Engineer: The target is PRTRC system protein C from Halieaceae: MAKQLQRVFVAGRLRIEDEHPRLDAEAAWKRMSSRYPHLRRAIVHDGTVRGGVLEIPLETPPAKTNG

The starting binder is an antibody Fv: VH: QVQLQQSGAELVKPGASVKISCKASGYTSTAFYINWVKQRPGKGLEWIGQILLYDGSTNYNGKFKGKATLTADKSSSTAYMQFSSLTSEDSAVYFCARQNLSSPYLFTYWGQGTTLTVSS VL: DIQMTQTTSSLSASLGDRVSISCRASQDIKKDLNWYQQKPDGTVKLLIHYADILRSGVPSRFSGSGFGTDYSLTITNLEQEDIATYFCQQYESDSYTFGAGTKLEIK

Where do they meet?

Analyst: The structures and changes in binding are all predictions, not measurements. H: and L: mark the heavy and light chains, target residues have no prefix, and numbering is sequential along each chain.

H:Y33, H:Q50, H:D55 and H:N59 hold the target's N-terminal residues M1 to K3. CDR-H3 reaches strand residues R7 and L54 and helix residue A25, while the light chain meets the loop from R22 to D24. This design is the initial parent, which a variant replaces only by scoring above it.

Engineer: What does H:L106V with L:D32N do?

Analyst: Predicted affinity is about the same. Valine loses a marginal contact with D24, and neutral asparagine turns the salt bridge to R22 into a hydrogen bond. That charge pair appears dispensable here.

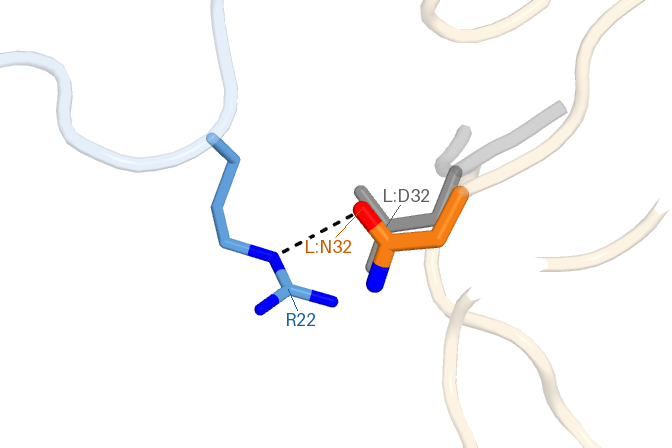
L:D32N beside target R22, with the old side chain gray, the new one orange and the target blue. The close-ups each come from a single predicted structure, whose polar contacts are dashed; only those that persist from model to model count as bonds in the text.

Engineer: And H:Y33W with L:E92Y?

Analyst: Computed binding holds level. Tryptophan, lacking tyrosine's hydroxyl, rests against K3 but gives up the hydrogen bond to its backbone and the A2 contact. L:Y92 only grazes R22, as the glutamate does.

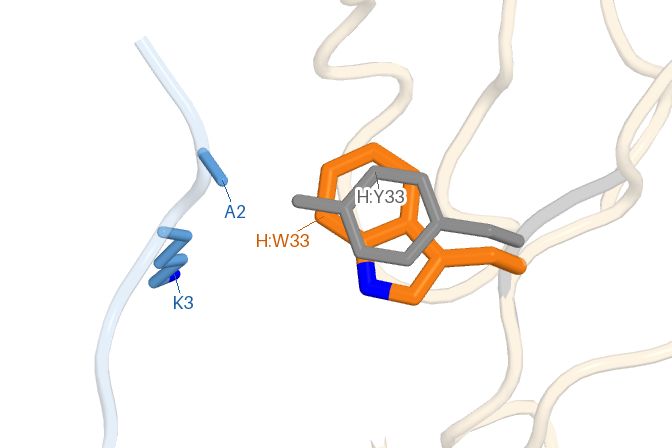
H:Y33W with target A2 and K3.

Engineer: How about H:S102G with L:Y96W?

Analyst: The calculation has no clear preference. Glycine loses serine's hydrogen bond to the G47 backbone but keeps those to R7 and A25, which need only the main chain. The larger L:W96 reaches M1 and A2, without a net benefit for the pair.

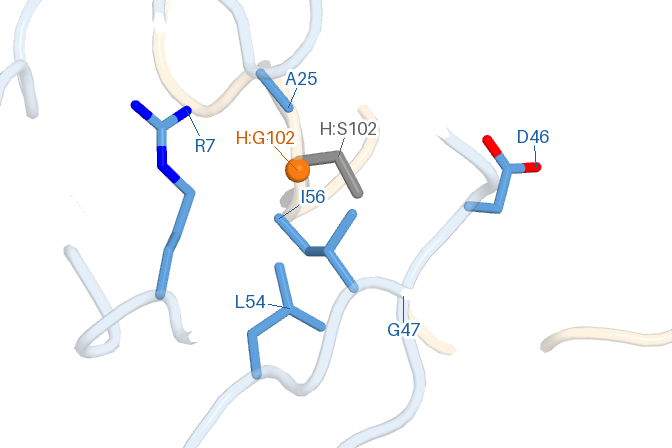
H:S102G among target R7, A25 and G47.

Engineer: What about H:Y33L and H:S102L?

Analyst: The variant ties with the parent. H:L102 keeps its backbone bonds and fits against A25, D46 and I56. However, H:L33 loses its hydrogen bond to K3, and H:D55 its salt bridge there, so gains and losses may cancel.

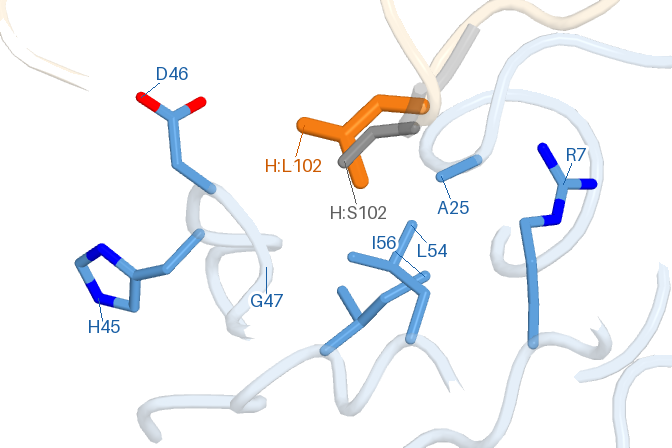
H:S102L near target A25, D46 and I56.

Engineer: What happens with H:L106H and L:Y91D?

Analyst: Expected affinity hardly moves. Histidine hydrogen-bonds to D24 and aspartate forms a salt bridge with R22, both replacing faint contacts. The lost hydrogen bonds from H:Y105 to R22 and H:S102 to G47 may offset them.

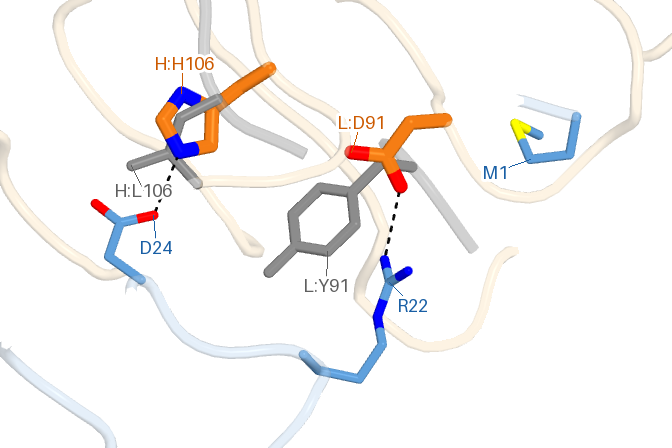
L:Y91D and H:L106H with target R22 and D24.

Engineer: And L:Y50D with L:D94W?

Analyst: Computed binding is essentially unchanged. Aspartate gives up tyrosine's contact with the nonpolar L23, while L:W94 lies against M1, as the parent residue does. The contacts don't explain why the loss is tolerated.

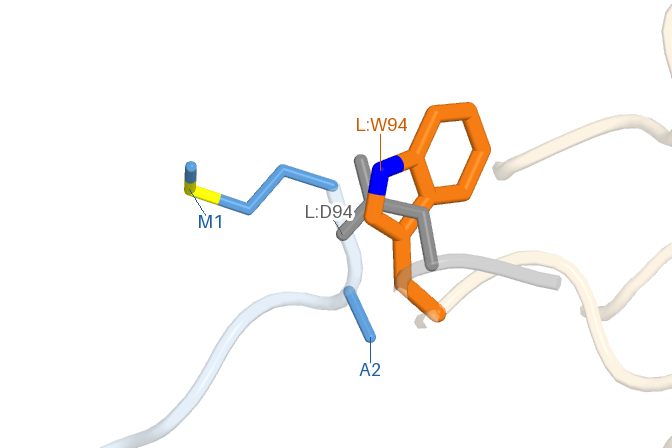
L:D94W beside target M1 and A2.

Engineer: How does H:L101P fare with L:D32N?

Analyst: It scores alongside the parent. Proline keeps the L54 contact and adds L5, suiting that hydrophobic patch. L:N32 stays against R22 without a salt bridge, and H:D55 loses its bridge to K3.

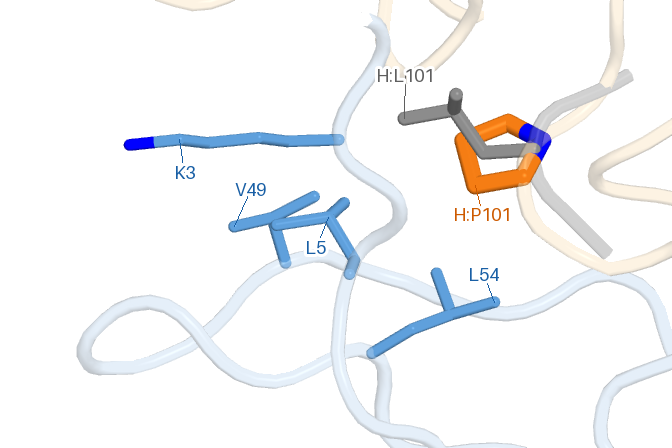
H:L101P near target L5 and L54.

Engineer: What of H:S102T with L:I53T?

Analyst: Predicted affinity stays similar, so the starting design remains the parent. Threonine retains the bonds to R7 and G47 and, with its extra methyl group, reaches I56, but the A25 bond goes. The smaller L:T53 loosens the contact with L23.

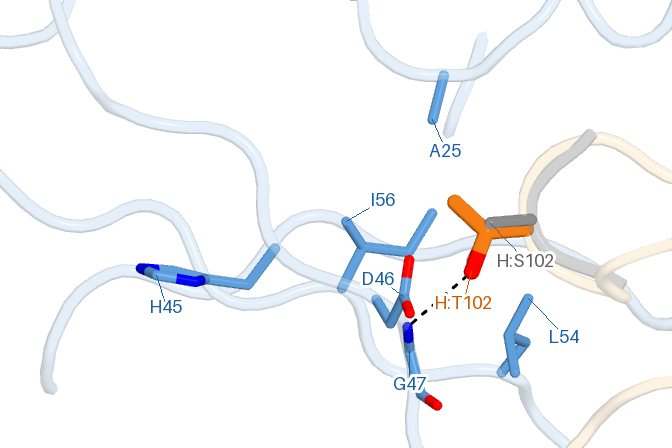
H:S102T with target A25, G47 and I56.

Engineer: And H:S102T with L:D32N?

Analyst: Predicted affinity is higher, and this becomes the parent. Threonine keeps serine's bonds to R7, A25 and G47 and adds contact with D46. L:N32 still touches R22, while L:E92 takes over the salt bridge. Both mutations also appear in neutral variants, so the benefit may depend on the pairing, and neither earns sole credit.

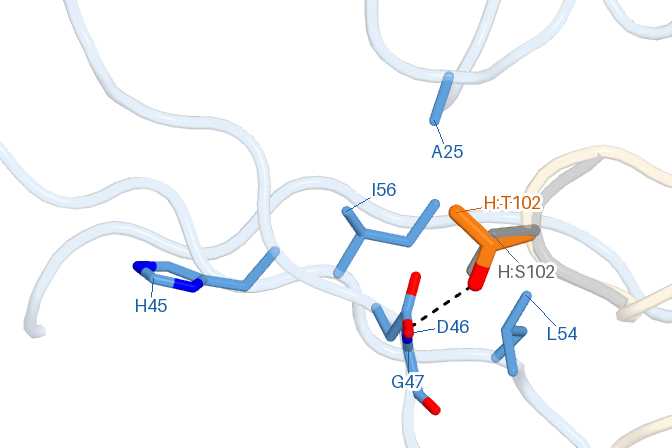
H:S102T with target A25, D46 and G47.

Engineer: What do H:N100R and L:I53L do on that parent?

Analyst: Computed binding goes up, and both carry forward. Where asparagine only skims D46, the long, positive arginine lies along it and forms a salt bridge. H:T102 also gains a hydrogen bond to D46, though it loses the one to G47. L:L53 remains peripheral, brushing L23 and R31 instead of L23 and A27. Engaging D46 is the likelier explanation, but no variant isolates it.

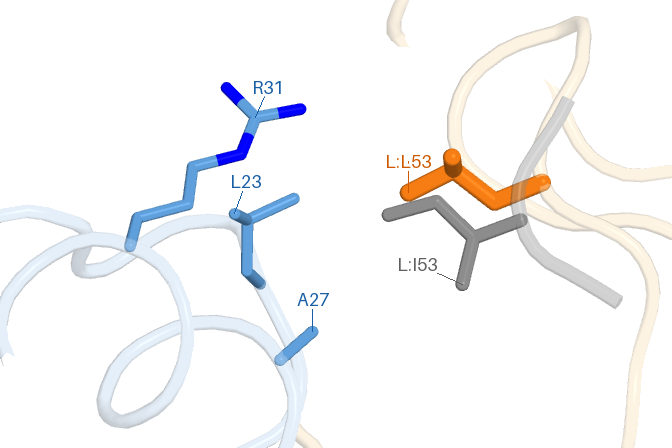
L:I53L near target L23, A27 and R31.

Engineer: How about H:Y105L with L:D94E?

Analyst: The pair is strongly disfavored by the calculation and is dropped. Tyrosine hydrogen-bonds to Q4 and leans on R22, whereas leucine, with neither ring nor hydroxyl, makes no lasting contact. L:E94 preserves the charge and the M1 contact, so losing the tyrosine is the more plausible cause.

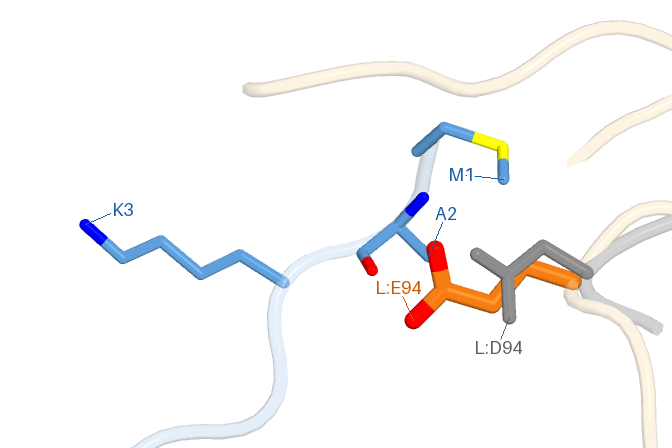
L:D94E beside target M1, A2 and K3.

Engineer: What about H:P104G with L:N32W?

Analyst: They are expected to enhance affinity greatly, and the variant becomes the parent. Tryptophan covers L23 as well as R22, and its broad ring suits both a leucine and an arginine's flat, charged group. Glycine trades proline's contact with R7 for light touches on Q4, R7 and R22 to D24. It may let CDR-H3 settle differently, as H:T102 regains its G47 bond. The two contributions can't be separated.

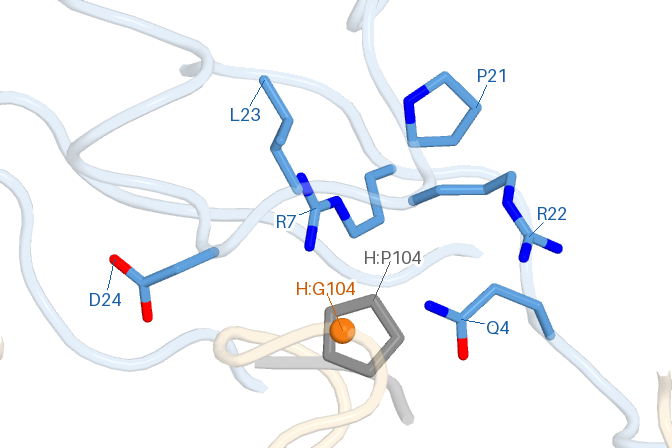
H:P104G among target Q4, R7, R22, L23 and D24.

Engineer: And H:Y54G with H:G104L?

Analyst: Predicted affinity is far lower, so the parent stays. Removing the tyrosine ring ends its contact with V49. H:L104 reaches Q4, but H:Y27 loses its hold on D46, and H:Y33 no longer rests against K3. The missing ring, the added bulk in CDR-H3, or both could be responsible.

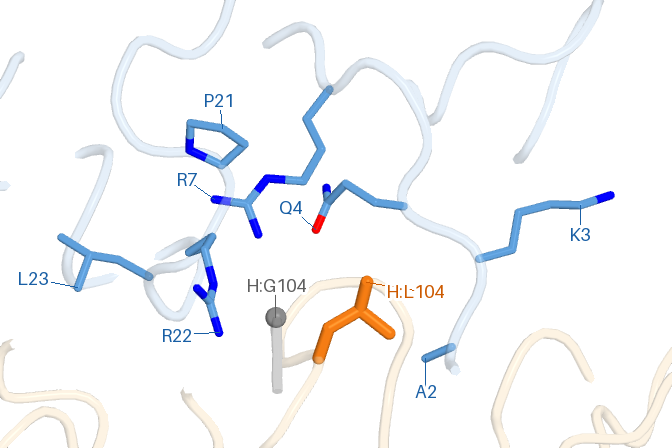
H:G104L near target Q4, R7 and R22.

Engineer: What follows from L:Y91R and L:D94G?

Analyst: Computed binding goes down sharply, and neither is kept. Arginine retains the main-chain bond to R22 and adds a bond to that residue's backbone, but brings like charges together. Glycine lets go of M1, and the links from H:N59 to M1 and H:D55 to K3 also disappear. A looser grip on the N-terminus may outweigh the gains, which include a salt bridge from L:E92 to R22.

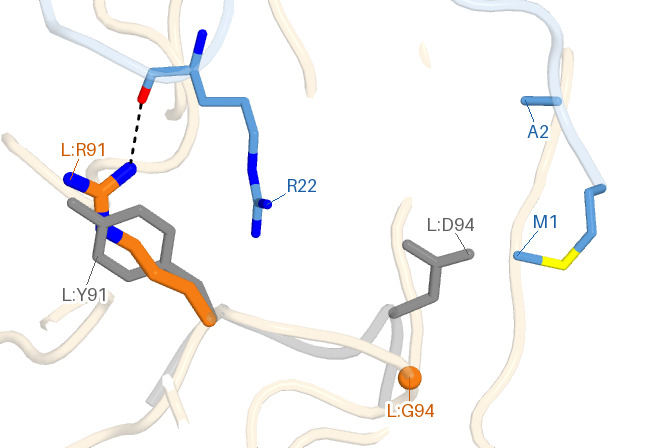
L:Y91R and L:D94G with target M1, A2 and R22.

Engineer: How do L:E92D and L:D94S compare?

Analyst: They score about level with the parent, which stays. L:D92 bonds to R22 through its backbone, just as glutamate does, and serine keeps the M1 contact. This suggests that L:D94's charge isn't essential.

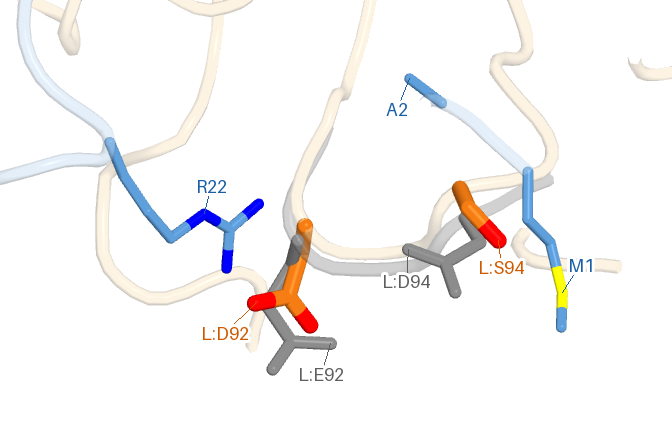
L:D94S and L:E92D with target M1, A2 and R22.

Engineer: And H:L101F with H:L106W?

Analyst: That variant scores far below the parent and is set aside. In the parent, H:L101 nestles against L5 and L54 and bonds to R7 through its backbone, while H:L106 brushes D24. The larger rings may not fit, but the variant can't be placed reliably on the target, so its contacts are unknown.

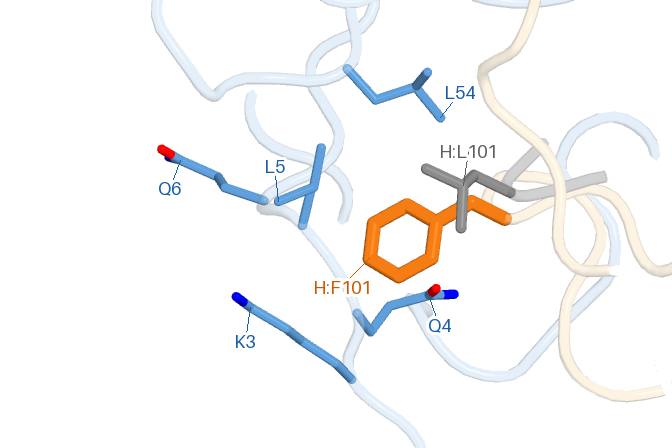
H:L101F laid onto the parent's pose, near target L5 and L54.

Engineer: Which design comes out best overall?

Analyst: The one carrying H:N100R, H:S102T, H:P104G, L:I53L and L:D32W, the latter by way of asparagine. Its predicted affinity is far higher than the starting design's, and its interface is modelled with confidence. Its sequence is: VH: QVQLQQSGAELVKPGASVKISCKASGYTSTAFYINWVKQRPGKGLEWIGQILLYDGSTNYNGKFKGKATLTADKSSSTAYMQFSSLTSEDSAVYFCARQRLTSGYLFTYWGQGTTLTVSS VL: DIQMTQTTSSLSASLGDRVSISCRASQDIKKWLNWYQQKPDGTVKLLIHYADLLRSGVPSRFSGSGFGTDYSLTITNLEQEDIATYFCQQYESDSYTFGAGTKLEIK

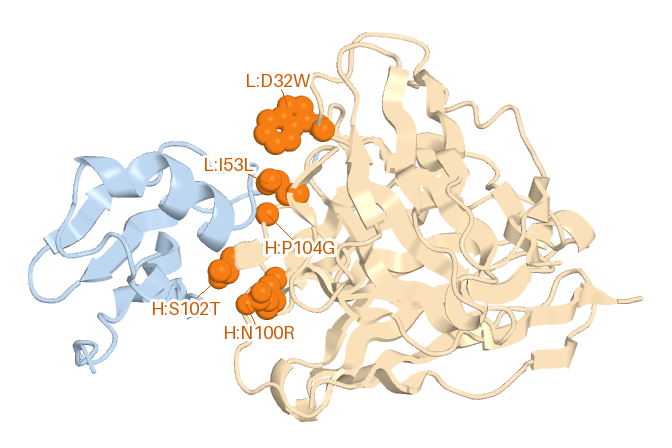
The whole final complex, with the target pale blue, the binder pale orange and side chains that differ from the start as orange spheres.

Engineer: So what does this target want from a binder?

Analyst: The predictions favor a CDR-H3 that bonds through its backbone to R7 and A25 and matches the surface around them. That means a positive H:R100 facing D46, a moderately sized hydrophobic H:L101 against L5 and L54, and H:T102 offering hydrogen bonds to D46 and G47 along with contact to I56. H:Y27 supports the hold on D46.

Around R22 and L23 they favor aromatic rings, from L:W32, H:Y105 and the apparently more replaceable L:Y50, with a small H:G104 nearby. At the N-terminus, the favored design keeps polar partners, H:Y33 and H:D55 for K3 and H:N59 for M1. Either L:D94 or a serine there supplies further contact with M1.

The calculation disfavors variants that strip the ring from H:Y105 or H:Y54, add bulk at H:G104, put large aromatics at both H:L101 and H:L106, or combine L:Y91R with L:D94G. Since the mutations come in pairs, each single-position preference is an inference. A new hydrogen bond or salt bridge often leaves predicted affinity no higher when existing contacts are lost, so judge it against the whole interface.